The target was the esterase YqiA from a Cellvibrionales bacterium.

Target sequence: MKTVIYIHGYNSSPQSHKAQLCGRYFQQCQHAGQALIDYQVPPLPFAPALAIAQLQSLIADAEQPLLIGSSLGGYYANYLAQQFDCKAVLINPAIYPDRLLVDYLGPQRNDYTGETYTLSEQHMLELQALSIDSIHQAEQRWVLLQTGDETLDYSQASAYYRRCKTVIEYGGDHSFQNFARWLPAITDFLIT

Starting minibinder sequence: GIRVKVRKEGERIIISLTDDEGLNTDIIFMEKEIPSWRNNDYLRELLAKYIEDPIESIEHIEN

Predicted starting complex, target first:
């Protein structure tokens, strides 16, 4: 049994469109007898240290963990993939989330869940603690980028992940337009 | 159909796809992962994992 863990982004939730598309596709694969996939989409706490601790516990309990991460979740997935030596697919991943989120210090609200919280400098330090200078096992990463990403500069991810398998689609946006077309290839990369 | 251009940049092989609407996509591998990349039959088989439309042409770009 392979466990695929979808790691959602900042101020997102398991109801994210991409997380749901993955779930529907994996269910179809199981119905067709192609693979047995335990698909998990944990709701993450906003604080990076708490989110990572929850993910570490989930991954440690999994038989054959595989990761999909979007945006901030891609940043987390990179760290966890290296820690646990497992495959990860990274979708429009953040590279320097602490530099981006520092502009949002103070009261915040997650519009998906209604949760309110305070983003602080301590949380920036928690993000910084997850940075990886040298990617080990680069062949276990696959990075998907769209150049129209209005939130993140795709060229930062392209440069950082330059030794990894990468898809760069010209156009699109931060949500990753037409994501479903990549699901067969993503599944092939993760499962085989 | 899809027009394909393939080039090597250092240790990376960049496979550029352009569809009939002009949408561009780059698929990038480390050369060691696809050592047969100069062979067009190999490329057609490889790219079948990523595209459903027929390939019209494959052009190798020399630097």
């Amino acid at each position: 049994m392979k466990t695929v863990i979808y790691i959602h982004g900042y101020n997102s939730s398991p109801q994210s469109h991409k997380a749901q598309l993955c779930g529907r596709y994996f269910q179809q694969c199981q119905h067709a007898g192609q693979a047995l996939i335990d698909y998990q989409v944990p709701p993450l706490p906003f604080a990076p240290a708490l989110a990572i601790a929850q993910l570490q516990s989930l991954i440690a309990d999994a038989e054959q963990p595989l990761l999909i991460g979007s945006s901030l979740g891609g940043y987390y997935a990179n760290y966890l993939a290296q820690q646990f030596d497992c495959k990860a697919v990274l979708i429009n991943p953040a590279i320097y989330p602490d530099r981006l989120l520092v502009d949002y210090l103070g009261p915040q609200r997650n519009d998906y869940t209604g949760e309110t919280y305070t983003l602080s400098e301590q949380h920036m330090l928690e993000l910084q603690a997850l940075s990886i200078d040298s990617i080990h096992q680069a062949e276990q990463r696959w990075v998907l980028l769209q150049t129209g990403d209005e939130t993140l500069d795709y060229s930062q991810a392209s440069a950082y992940y330059r030794r990894c398998k990468t898809v760069i689609e010209y156009g699109g946006d931060h949500s990753f337009q037409n994501f479903a077309r990549w699901l067969p290839a993503i599944t092939d990369f993760l499962i085989t | 159909g899809i027009r394909v251009k393939v080039r090597k940049e250092g240790e990376r092989i960049i496979i550029s796809l352009t569809d009939d609407e002009g949408l561009n996509t780059d698929i990038i591998f480390m050369e060691k992962e696809i050592p047969s990349w100069r062979n067009n039959d190999y490329l057609r088989e490889l790219l079948a994992k990523y595209i459903e439309d027929p390939i019209e042409s494959i052009e190798h770009i020399e630097n």

All structures and binding outcomes described here were predicted by computation, and none was measured.

## Candidate 1: Asp26→Asn

With Asp26→Asn, the binder was expected to bind less tightly than the starting design, which remained the current lead. Asp26, on the binder's third strand, formed a backbone hydrogen bond with target Ile168, and both hydrogen-bonded to and packed against target Tyr170. Asn kept the bonds but lost the packing, suggesting that the charged carboxylate sat better against the tyrosine than a neutral amide did.

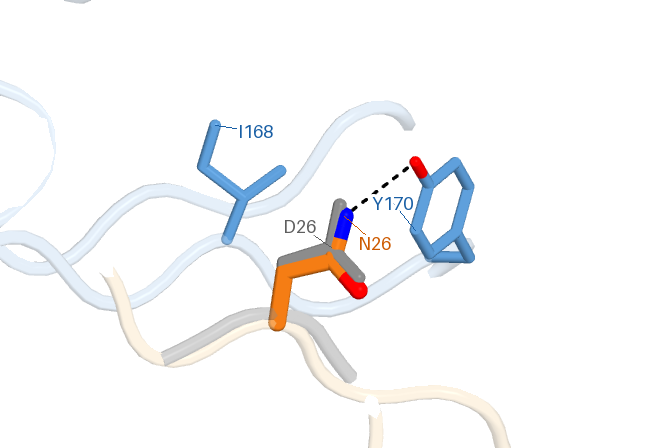
Asp26→Asn beside target Ile168 and Tyr170, with the old side chain gray, the new one orange and target residues blue. In every panel, a dashed line is a polar contact in that particular model; only those that persist from model to model count as bonds in the text.

## Candidate 2: Arg12→Ser

Predicted affinity following Arg12→Ser turned out lower than the current lead's. Arg12, on the binder's second strand, only grazed target Arg162, and the much smaller serine did the same. The contacts did not account for the loss.

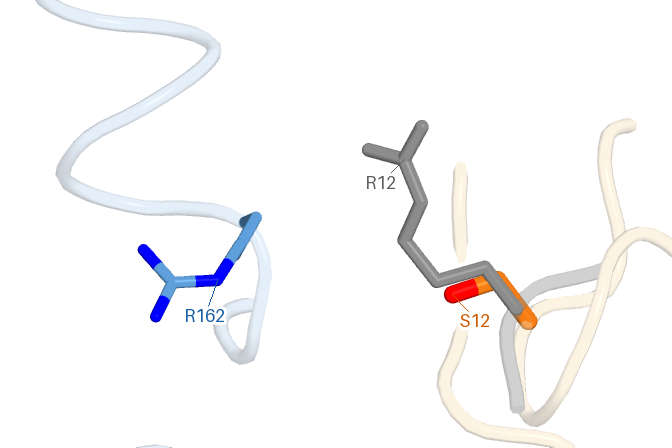
Arg12→Ser with target Arg162.

## Candidate 3: Tyr50→Glu

The modeled complex suggested that Tyr50→Glu left binding about level with the current lead, and the swap was not kept. Tyr50, on the binder's helix, had packed against target Trp142, Lys165, Trp182 and Ala185 and hydrogen-bonded to Lys165. With glutamate the binder docked differently, and residue 50 packed against and hydrogen-bonded to target Tyr154 and Tyr170. The tie therefore did not show that glutamate could fill the tyrosine's original site.

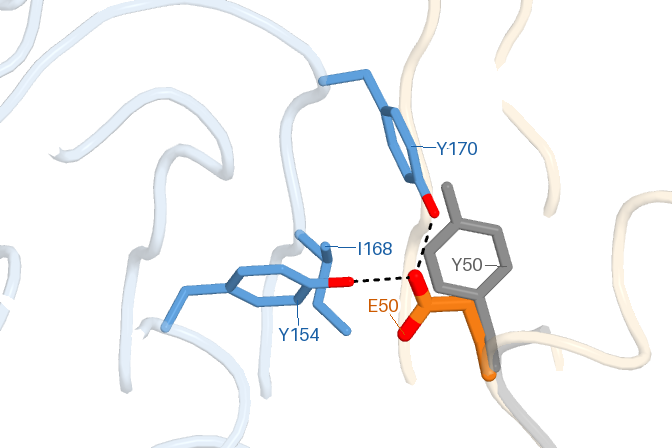
Tyr50→Glu with target Tyr154, Ile168 and Tyr170, the old binder overlaid on the new pose.

## Candidate 4: Arg12→Glu

Relative to the current lead, Arg12→Glu was predicted to bind worse. An acid might seem a natural partner for target Arg162 and Arg163, but Glu12 merely brushed them and formed no salt bridge. Nothing in these contacts explained the decline.

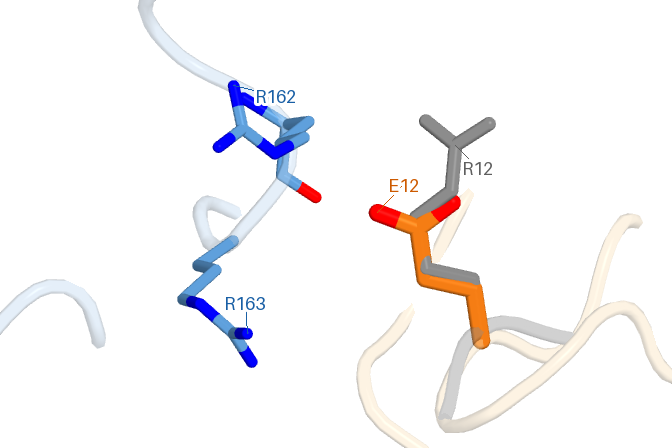
Arg12→Glu with target Arg162 and Arg163.

## Candidate 5: Tyr50→Arg

With Tyr50→Arg, the binder was expected to bind less tightly than the current lead. The pose changed here too, and the tyrosine's packing and hydrogen bond gave way to a glancing contact with target Ile168. A flexible, charged chain apparently could not hold the binder where the aromatic ring had.

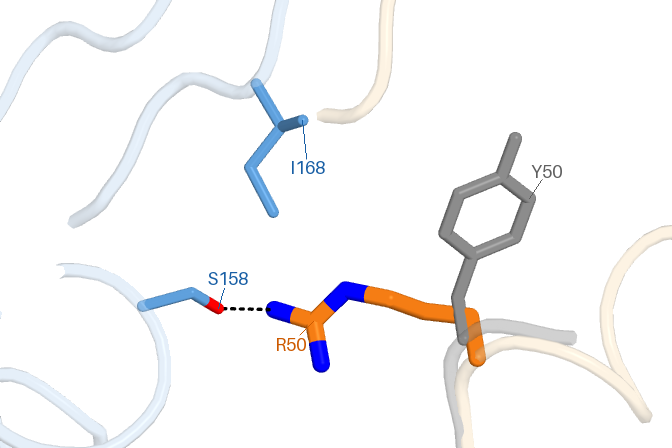
Tyr50→Arg with target Ser158 and Ile168, the old binder overlaid on the new pose.

## Candidate 6: Arg12→Tyr

Computed affinity following Arg12→Tyr came out far lower than the current lead's. Where arginine had hardly met target Arg162, tyrosine packed against it and hydrogen-bonded to its backbone. However, binder Ile28 stopped packing against target Thr166. The new contacts at the edge may have come at the expense of the fit along the third strand.

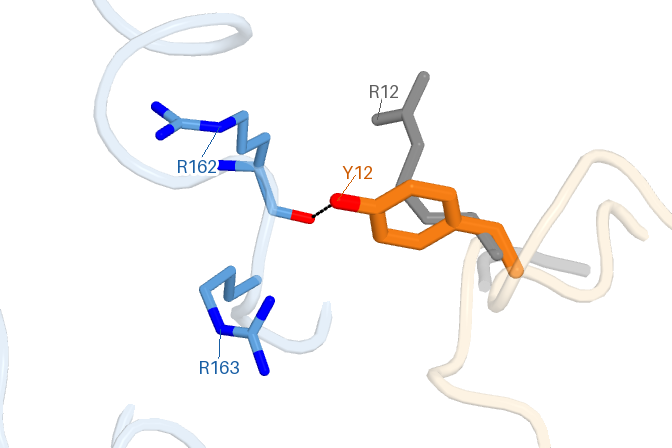
Arg12→Tyr with target Arg162 and Arg163.

## Candidate 7: Arg12→Ile

The modeled complex suggested that Arg12→Ile loosened binding compared with the current lead. Isoleucine generally suits a strand, but it kept only the same faint contact with target Arg162, leaving the loss unexplained.

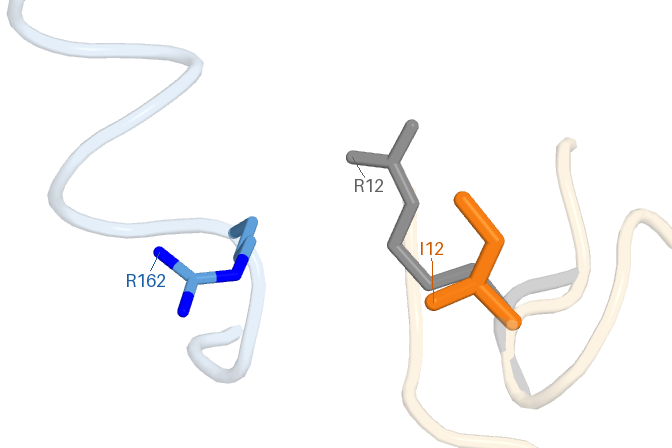
Arg12→Ile with target Arg162.

## Candidate 8: Arg12→Leu

Relative to the current lead, Arg12→Leu was predicted to bind worse. Leucine also just skimmed target Arg162, and binder Ile28 again lost its packing against target Thr166. That loss could not explain every swap at position 12, since serine, glutamate and isoleucine had fallen behind without it. Arg12 may have mattered indirectly, perhaps through the binder's own structure.

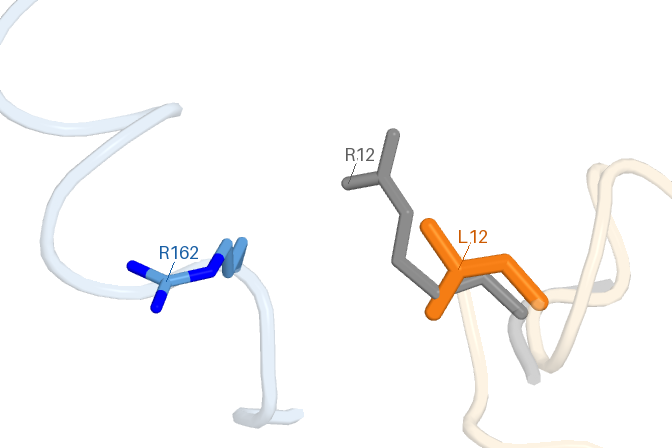
Arg12→Leu with target Arg162.

## Candidate 9: Glu33→Lys

With Glu33→Lys, the binder was expected to bind less tightly than the current lead. Glu33, in a binder loop, made only marginal contact with target Glu139. Reversing the charge offered a possible salt bridge, but none formed and the contact stayed marginal. Binder Ile28 also lost its packing against target Thr166, which may have contributed.

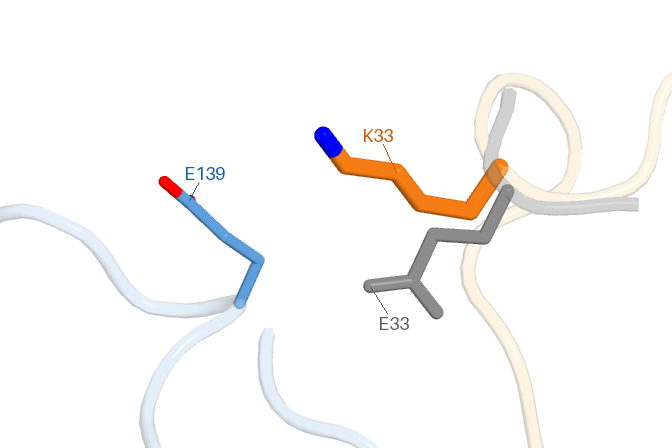
Glu33→Lys with target Glu139.

## Candidate 10: Tyr50→Phe

Predicted affinity following Tyr50→Phe was lower than the current lead's. The swap removed only a hydroxyl, yet the binder took another pose, with Phe50 scarcely reaching target Tyr154. Since all three replacements had changed the pose, the original one likely depended on both the ring's packing and the hydrogen bond to target Lys165.

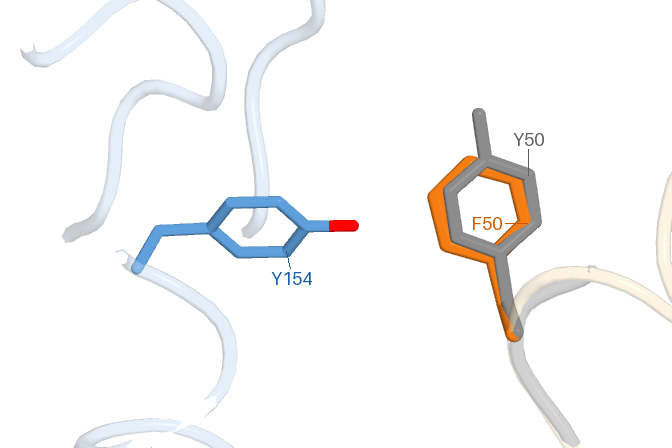
Tyr50→Phe with target Tyr154, the old binder overlaid on the new pose.

## Candidate 11: Met30→Glu

The modeled complex suggested that Met30→Glu greatly weakened binding compared with the current lead. Met30, on the third strand, had packed against target Arg163. With glutamate, the binder could not be placed reliably, so no new contacts could be read. The arginine may have served here as a packing surface, its hydrocarbon stretch suiting methionine better than an acid.

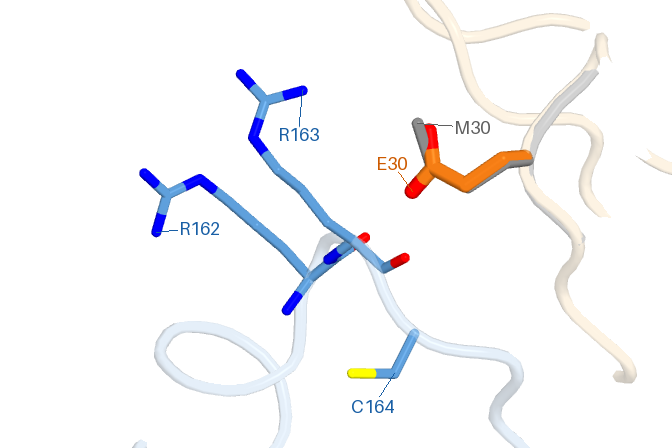
Met30→Glu with target Arg162, Arg163 and Cys164, the variant overlaid on the earlier design's pose.

## Candidate 12: Ile28→Trp

Relative to the current lead, Ile28→Trp was predicted to bind far worse. Ile28, on the third strand, made a backbone hydrogen bond with target Thr166 and packed against Thr166 and Ile168. Tryptophan kept all of this and reached target Ser158 as well, but binder Tyr50 lost its packing against target Ala185. The bulky ring may have nudged the binder out of its best fit.

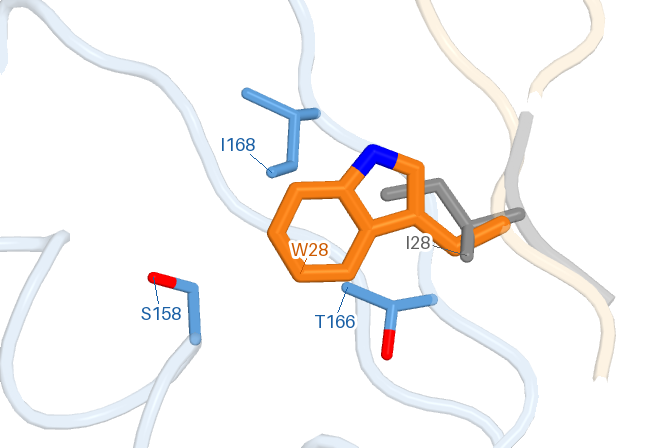
Ile28→Trp with target Ser158, Thr166 and Ile168.

## Candidate 13: Glu33→Thr

With Glu33→Thr, the binder was expected to bind much less tightly than the current lead. The shorter threonine had no consistent contact with the target. Losing a faint touch on target Glu139 seemed too little to explain so large a drop, and the cause remained unclear.

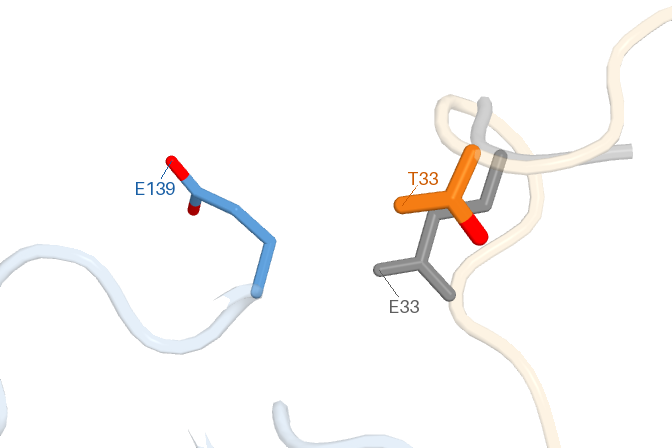
Glu33→Thr with target Glu139.

## Candidate 14: Ile28→Asn

Computed affinity following Ile28→Asn fell below the current lead's. Asparagine retained the backbone bond to target Thr166 and added another hydrogen bond to it, while binder Arg12 gained packing against target Arg162. However, residue 28 no longer packed against Thr166 or Ile168. Together with the tryptophan candidate, this suggested that the site favored a nonpolar side chain of moderate size.

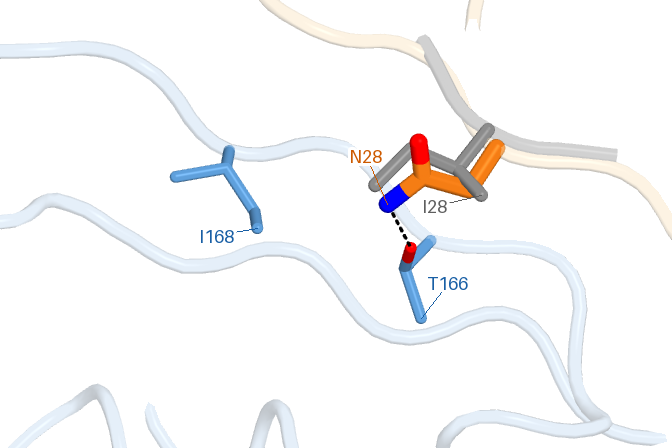
Ile28→Asn with target Thr166 and Ile168.

## Candidate 15: Asn24→Lys

The modeled complex suggested that Asn24→Lys tightened binding greatly, and this candidate became the current lead. At position 24, on the third strand, both residues made a backbone hydrogen bond with target Tyr170 and packed against it. Lysine's longer chain may have lain better against the ring, or its charge may have suited the neighborhood of target Glu169. It formed no salt bridge, though, and the unchanged contacts did not explain the gain.

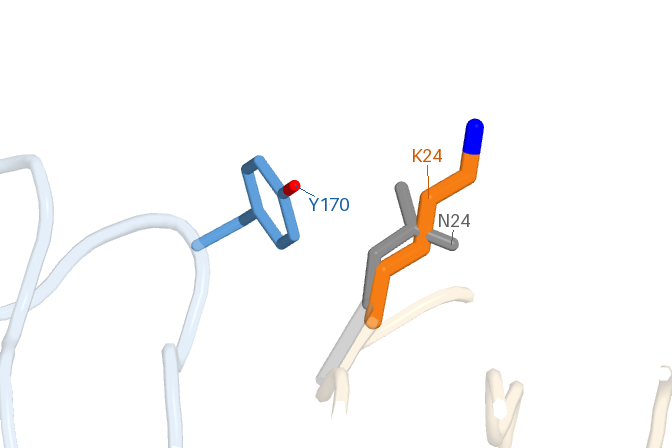
Asn24→Lys with target Tyr170.

## Candidate 16: Ile27→Leu

Relative to the current lead, which now carried Lys24, Ile27→Leu was predicted to bind better, and the swap was kept. Ile27, on the third strand, had packed against target Val167. Leucine held that contact and also packed against Trp182 on a target helix. Moving the branch one carbon farther from the backbone plausibly let a side chain of the same size reach the tryptophan.

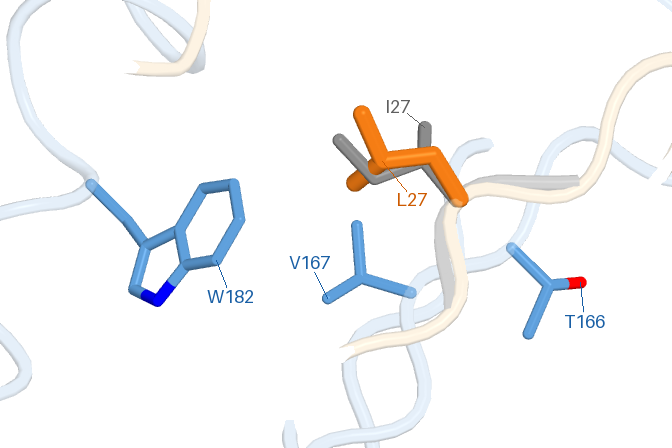
Ile27→Leu with target Thr166, Val167 and Trp182.

## The resulting design

The best design carried Asn24→Lys + Ile27→Leu. It was predicted to bind far better than the starting design, and its interface was modeled with confidence.

Final sequence: GIRVKVRKEGERIIISLTDDEGLKTDLIFMEKEIPSWRNNDYLRELLAKYIEDPIESIEHIEN

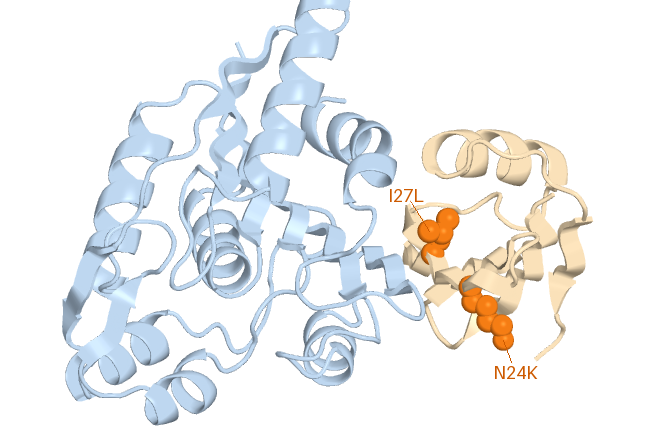
The whole final complex, with the target pale blue, the binder pale orange and the side chains that differ from the start as orange spheres.

The binder's helix also made somewhat different contacts than at the start. Lys49 formed a salt bridge with target Asp188. Tyr50 no longer packed against target Trp182 and gained a backbone hydrogen bond to Arg181, while keeping its other contacts. These shifts could not be assigned to either swap alone.

## What this target wanted

The predictions favored a binder strand paired with the target's strand from Lys165 to Tyr170, with backbone hydrogen bonds joining binder positions 24, 26 and 28 to target Tyr170, Ile168 and Thr166. Along it they preferred lysine at 24 and aspartate at 26 against target Tyr170, leucine at 27 between target Val167 and Trp182, mid-sized nonpolar isoleucine at 28, and methionine at 30 against target Arg163. On the helix, only tyrosine at 50, with its ring and hydroxyl, held the original pose.

Binder Thr25 against target Glu169 and Trp182, binder Phe29 against target Lys165, and the salt bridges from binder Glu11 to target Arg163 and binder Lys49 to target Asp188 also belonged to the interface, but those positions were never varied.

The predictions argued against bulk or polarity at 28, an acid at 30, and replacing Arg12 or Glu33, however slight their contacts looked. Placing an opposite charge near a target residue did not help at 12, 30 or 33, and new contacts were a poor bargain when packing along the paired strand or at Tyr50 was lost with them.